Substitutions in a nanobody designed against the laf1 SWIRM domain

The target was the SWIRM domain of Schizosaccharomyces pombe laf1: LRSEWKGPPLDLSNDENRHLLHPAELQLAATLRLPCLVYLDNKRRIFAEWHNRRTQGLSFRKTDAQRASRVDVNKASRLWKAFHDEGFFDD

Starting nanobody, numbered sequentially along the chain: QWQLVESGGGLVQAGGSLRLSCTASGFTLDYYDVGWYRQTAGNEREWVAFILNFVATIYADSVKGRFTISRDNAKNTVYLQMNSLKPEDTAVYYCAAKVWFRLRDSWGQGTPVTVSS

Computed backbone of the complex, before any changes:
């Protein structure tokens, strides 16, 4: 199953920045094995790229998020998909 | 009934300052990403500033160094401090939040800002 093939989620219960993440975000970060600050840095990079592309009238694709991110492309794709499916890029 | 309400707009001379407020009612801003947008007549709404998860701020190039977005969760409010205002900053300013597990809300009335020469 997909959830088991990369090992268990990262235990974030003692991460000093866990309070900054919504519970859904904490689950996402744990699943992707990202410390909370790494998650937040890459969220900021992805959202900044989305806003810049939207200002230019350009589409925002998964590959745009990958290029903006400092994590591997699989993790970047899963971050993009979580935000996209939630509708955060719809406006 | 979740609602964001903008306030703090007004008339100000070029070079002056204003602080806009975005206050949530019906929900708590604790985890949410909040952005400020602005719109002039006949144009699409443009992004101005965004604060992610308390800590990460992002600004449009046109306002960097002049505008500061901040958050006071005790007051359930996000602020936009606008300094060194220019006539081209004249617009109606709106705030919006990105909320997990909820469809996007409609825009509010906004708060008008006029910067005169």
């Amino acid at each position: 199953l997909r959830s088991e093939w990369k090992g268990p989620p990262l235990d974030l219960s003692n991460d000093e920045n866990r309070h900054l993440l919504h519970p859904a975000e904490l689950q996402l970060a744990a699943t992707l094995r990202l410390p909370c600050l790494v998650y937040l840095d890459n969220k900021r990079r992805i959202f900044a790229e989305w806003h810049n592309r939207r200002t230019q009238g350009l589409s925002f694709r998964k590959t745009d998020a990958q290029r903006a991110s400092r994590v591997d492309v699989n993790k970047a794709s899963r971050l993009w998909k979580a935000f996209h499916d939630e509708g955060f890029f719809d406006d | 009934q979740w609602q964001l309400v903008e306030s703090g707009g007004g008339l100000v001379q070029a070079g002056g300052s204003l602080r806009l407020s975005c206050t949530a009612s019906g929900f708590t801003l604790d985890y949410y990403d909040v952005g400020w947008y602005r719109q002039t007549a006949g144009n699409e709404r443009e992004w101005v500033a965004f604060i992610l998860n308390f800590v990460a701020t992002i600004y449009a190039d046109s306002v960097k160094g002049r505008f500061t977005i901040s958050r006071d969760n005790a007051k359930n409010t996000v602020y936009l401090q606008m300094n060194s205002l220019k006539p081209e900053d004249t617009a109606v300013y709106y705030c919006a939040a990105k909320v997990w597990f909820r469809l996007r809300d409609s825009w509010g009335q906004g708060t008008p800002v006029t910067v005169s020469s």

Every structure and every effect on binding described here came from computation rather than experiment.

The first design combined D33E and L52W and was predicted to bind far more weakly than the starting nanobody, which served as the initial reference. Binder D33 had formed a salt bridge with target K43, while L52 lay against target K43, R44 and F47. The variant could not be placed reliably. Two larger side chains may have crowded this helix, but their effects were not separated.

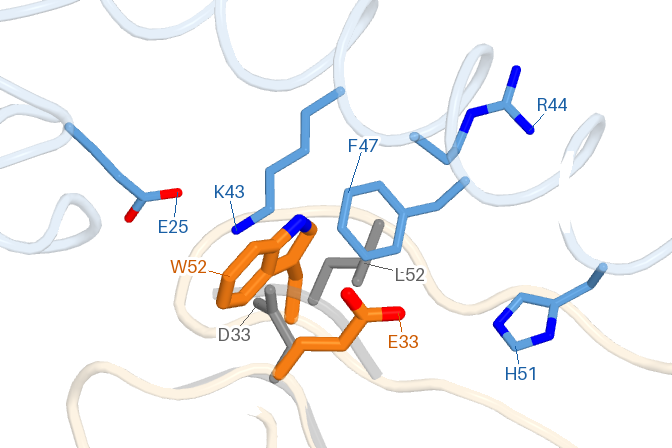
L52W and D33E overlaid on the reference pose near target K43, R44 and F47, with old side chains gray, new ones orange and target residues blue. These views use one predicted model apiece and draw its polar contacts as dashes; the text counts only contacts that most of the models share.

With W100K and R104K, predicted binding was essentially unchanged. W100, in CDR3, had contacted target H22, A24, E25, F83, E86 and F88; lysine kept only H22 and E25 and sat near the like-charged target K43. Binder position 104 lost a marginal contact, and F101 lost its backbone hydrogen bond to target E86. The contacts did not explain this tolerance, and the reference was retained.

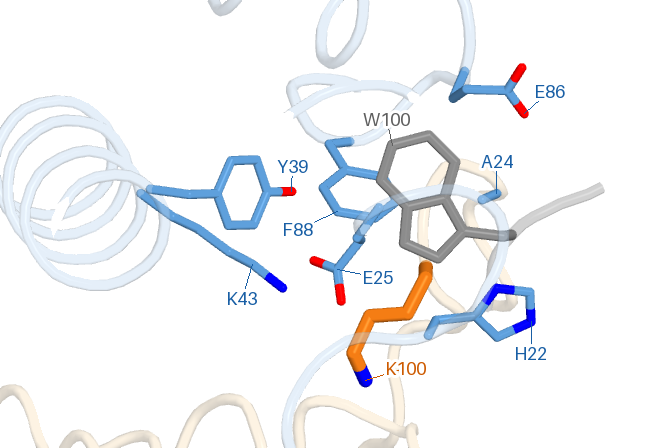
W100K among target H22, E25, K43 and F88.

Y31E, L52W and F54G together were expected to reduce affinity sharply. In the reference, Y31 covered target L21, H22 and P23, F54 touched target L20, and L52 rested on the helix bearing target F47. No dependable pose emerged. Removing two aromatic rings and enlarging the leucine could each have contributed.

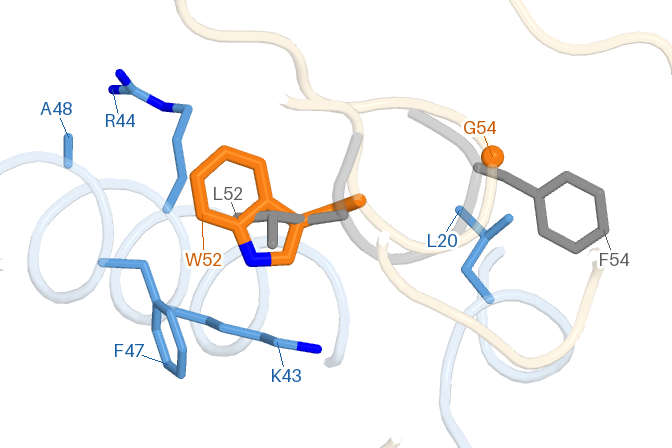
L52W and F54G with target L20, K43, R44 and F47.

K98R alone improved predicted binding and became the reference. Arginine preserved the lysine's hydrogen bond to the backbone of target F88, although packing against target W50 and F88 was lost. Nearby, binder W100 gained a hydrogen bond to target E25 and contact with target A82, so the benefit may have come indirectly, through the seating of this CDR3 loop.

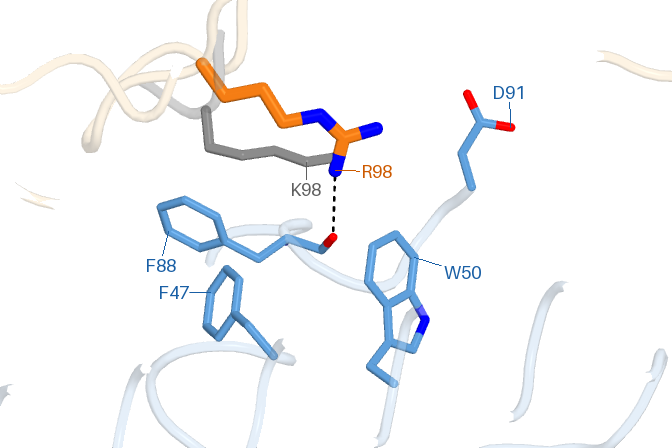
K98R beside target W50 and F88.

A design carrying L52D, W100R and F101L was much less likely to bind, by the model, and had no well-defined pose. Charges replaced both the leucine against target F47 and the tryptophan against target F83 and F88, while binder position 101 lost the ring that had met target H22 and A24. Burying charge in partly nonpolar surroundings was a plausible cost, though no single substitution could be blamed.

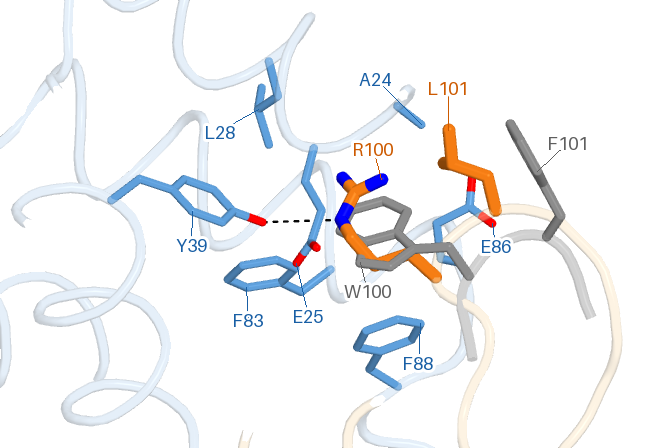
W100R and F101L near target A24, E25, F83 and F88.

The predicted effect of R98K with D105Y was negative. Lysine again lay against target W50 and F88, and binder W100 lost its hydrogen bond to target E25 and its contact with target A82. Neither residue at binder position 105 engaged the target consistently. The pattern suggested that the earlier adjustment of CDR3 had been undone.

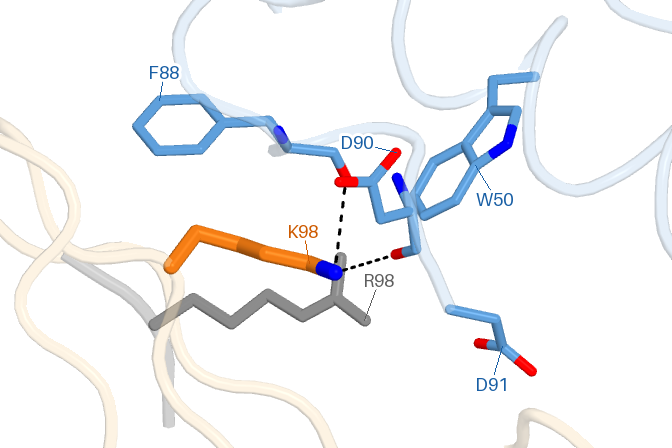
R98K with target W50, F88 and D90.

F101E by itself greatly reduced predicted binding. The phenylalanine had rested on target H22 and A24, with its backbone hydrogen bonded to target E86. The variant gave no trustworthy pose; in this version of the loop, exchanging a ring for a negative charge near that acidic residue may have been costly.

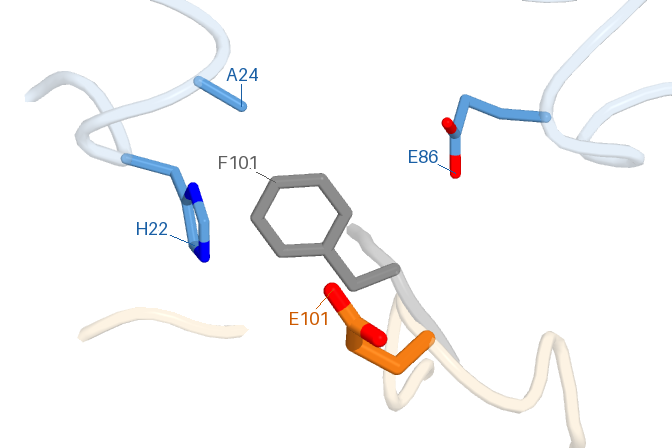
F101E overlaid on the reference pose beside target H22, A24 and E86.

Combining F101E with L103R and D105Y gave a design predicted to bind far more tightly, and all three were carried forward. E101 retained contact with target H22 and the backbone bond to target E86. Whereas L103 had touched target G87, R103 hydrogen bonded to the backbone of target D85 and lay against E86. Y105 grazed target W50 and F88, and binder R98 moved its hydrogen bond from the backbone of target F88 to that of E86. The added positive charge may have offset the glutamate beside this acidic stretch, although the role of R103 was not isolated.

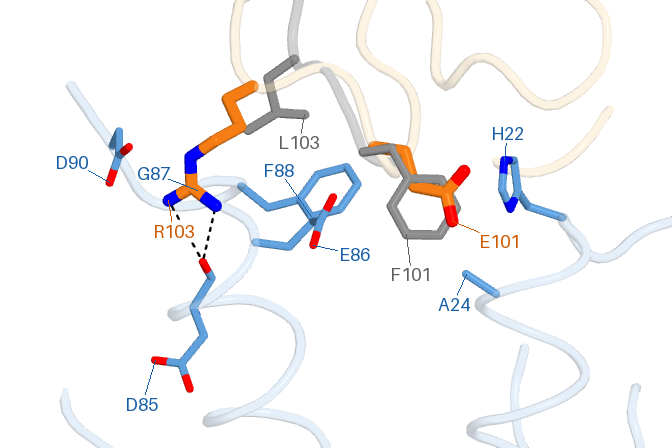
F101E and L103R near target H22, D85, E86 and G87.

W100F made little difference to predicted binding and was not adopted. Phenylalanine gave up the hydrogen bond to target E25 and contacts with target L28 and A82, but still met target H22, A24, E25, F83, E86 and F88. A smaller ring apparently sufficed.

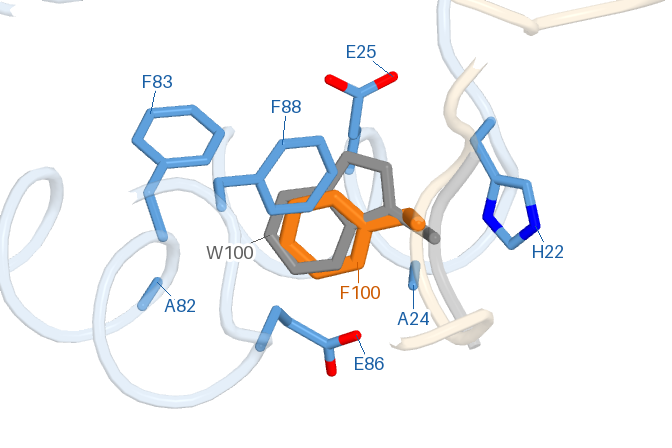
W100F among target H22, E25, F83 and F88.

The I58Y design was predicted to bind much more weakly. Isoleucine, in CDR2, had fitted against target R44, F47 and A48, and the tyrosine variant could not be positioned with confidence. The longer side chain probably lacked room against this helix face.

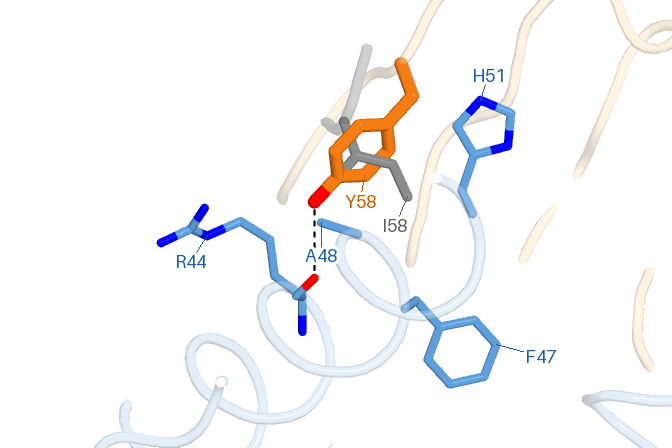
I58Y facing target R44, F47 and A48.

Y31T, A56V and Y105A were jointly expected to reduce affinity. Threonine kept the tyrosine's contacts with target L20, L21 and H22 but did not reach P23. Valine, like alanine, touched target R44. Binder position 105 lost its light contact with target W50 and F88, and W100 no longer met target L28 or A82. Several small losses of packing may have added up.

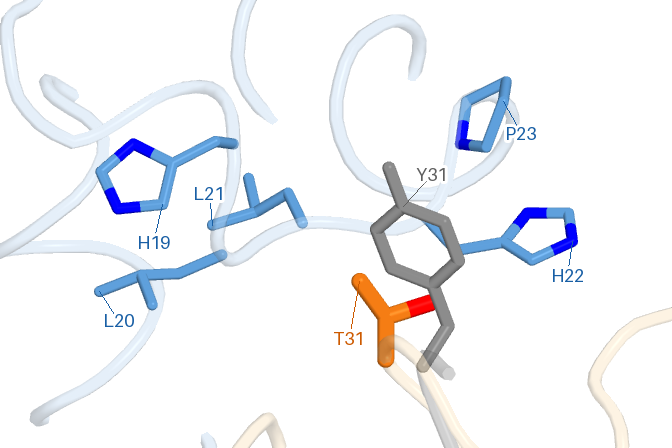
Y31T alongside target L20, L21, H22 and P23.

For I58R, the predicted effect was strongly negative. No reliable pose remained once arginine replaced the isoleucine on target R44, F47 and A48. Repulsion from target R44 was possible, but the similar result with tyrosine pointed to a need for a compact aliphatic side chain.

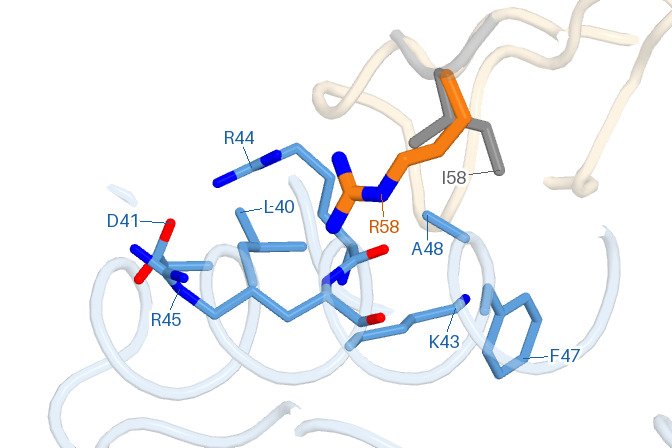
I58R overlaid on the reference pose near target R44, F47 and A48.

D33E with F54Y left predicted binding about the same, and the reference stood. Glutamate lost the salt bridge to target K43 and only brushed target F47, while tyrosine preserved the contact with target L20. New framework contacts, from binder Y37 to target H51 and binder W47 to target A48 and N52, may have compensated.

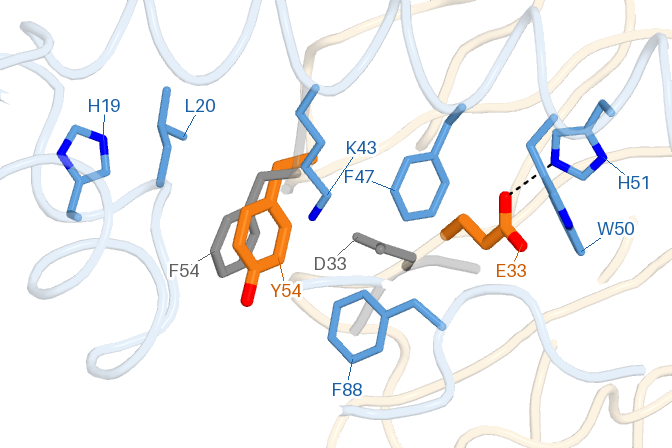
D33E and F54Y with target L20, K43 and F47.

N53F made the nanobody far less likely to bind, by the model. The CDR2 asparagine had hydrogen bonded to target E25, K43 and the backbone of L20. Phenylalanine, whose side chain cannot make those bonds, instead lay against target E25, K43, F83 and F88, and binder E101 lost its contacts with target H22 and E86. Added packing apparently could not replace the polar network.

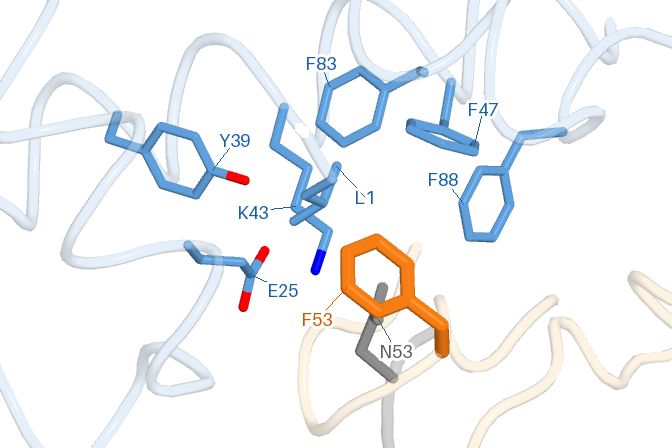
N53F, with the reference binder overlaid on the new pose, near target E25, K43, F83 and F88.

R98K together with W100H was expected to enhance affinity, and this design became the reference. Lysine kept the bond to the backbone of target E86 and the contact with F88, and added target G87. Histidine met target H22, A24, E25, F83 and F88 but lacked the tryptophan's hydrogen bond. In the framework, Y37 gained contact with target H51 and R54, and E46 with target T55. The smaller pair may have let the framework settle closer, though neither substitution could be credited alone.

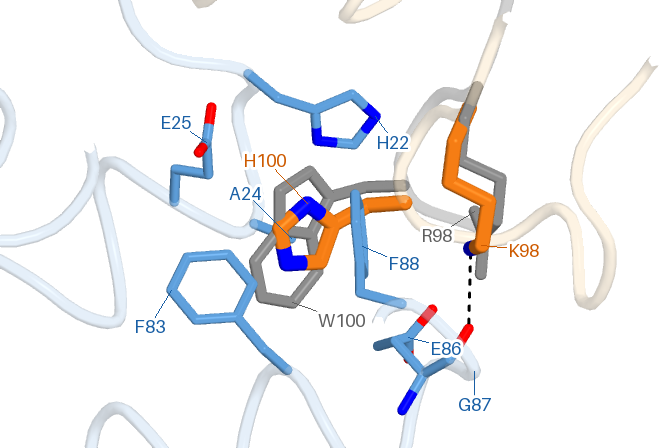
W100H and R98K among target E25, F83, E86 and F88.

Predicted binding was reduced by Y31N, N53G and H100F. N31 held target H22 but lost L21 and P23, and glycine surrendered the hydrogen bonds of binder N53. F100 kept the histidine's contacts and added target E86, making the first two substitutions the likelier causes.

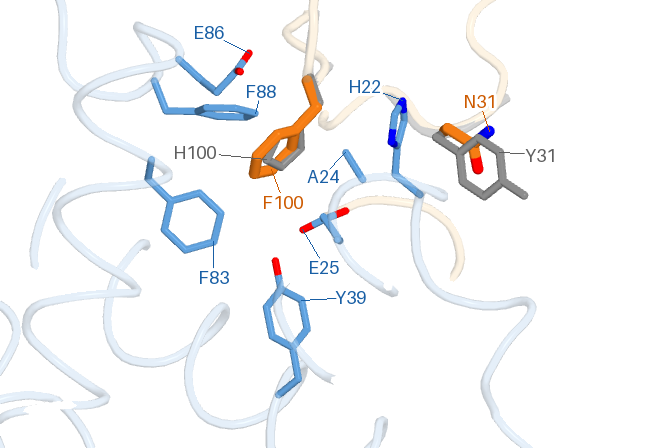
H100F and Y31N near target H22, E25, F83 and F88.

R103Y was predicted to weaken binding greatly, and the variant had no reliable pose. In the reference, arginine only skimmed target D85, E86, G87 and D90, so direct contacts did not explain the size of the effect. Its charge may have mattered beside these acidic residues and binder E101.

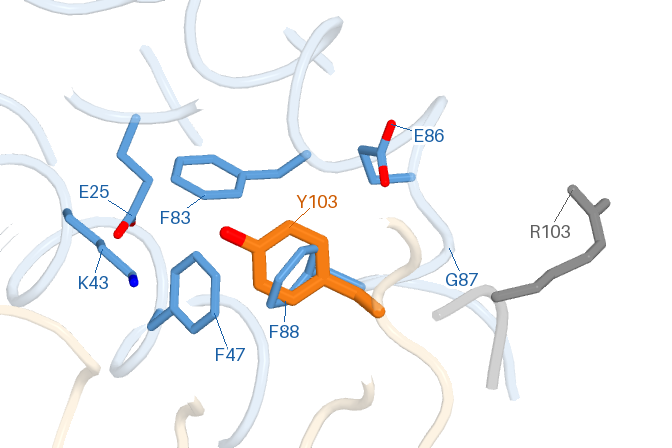
R103Y overlaid on the reference pose near target E86, G87 and F88.

The best design overall was the reference produced by R98K and W100H. It differed from the start by W100H, F101E, L103R and D105Y, had a confidently modelled interface, and was predicted to bind far more tightly.

Final nanobody: QWQLVESGGGLVQAGGSLRLSCTASGFTLDYYDVGWYRQTAGNEREWVAFILNFVATIYADSVKGRFTISRDNAKNTVYLQMNSLKPEDTAVYYCAAKVHERRRYSWGQGTPVTVSS

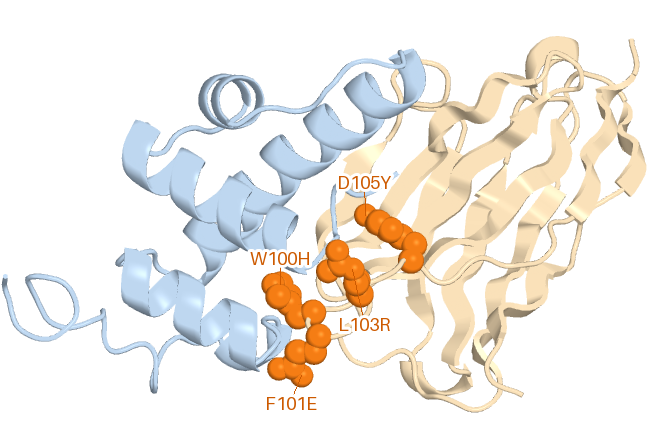
The final complex, with the target pale blue, the binder pale orange and side chains that differ from the start as orange spheres.

Against this target, the predictions favored compact aliphatic residues at binder positions 52 and 58, facing target R44 and F47, and an asparagine at 53 to link target L20, E25 and K43. They also favored keeping Y31 over target L21 to P23, while framework Y37, W47 and F50 gathered around target H51. In CDR3, position 100 accepted several side chains, and the preferred basic residue at 98 depended on context: arginine in the early loop with W100, lysine when paired with H100. Binder E101 was favored only alongside R103 and Y105, near target D85 to F88. The predictions argued against bulky or charged residues at 58 and, less directly, at 52, against removing the hydrogen bonds of N53, and against placing E101 by the target's acidic stretch without R103.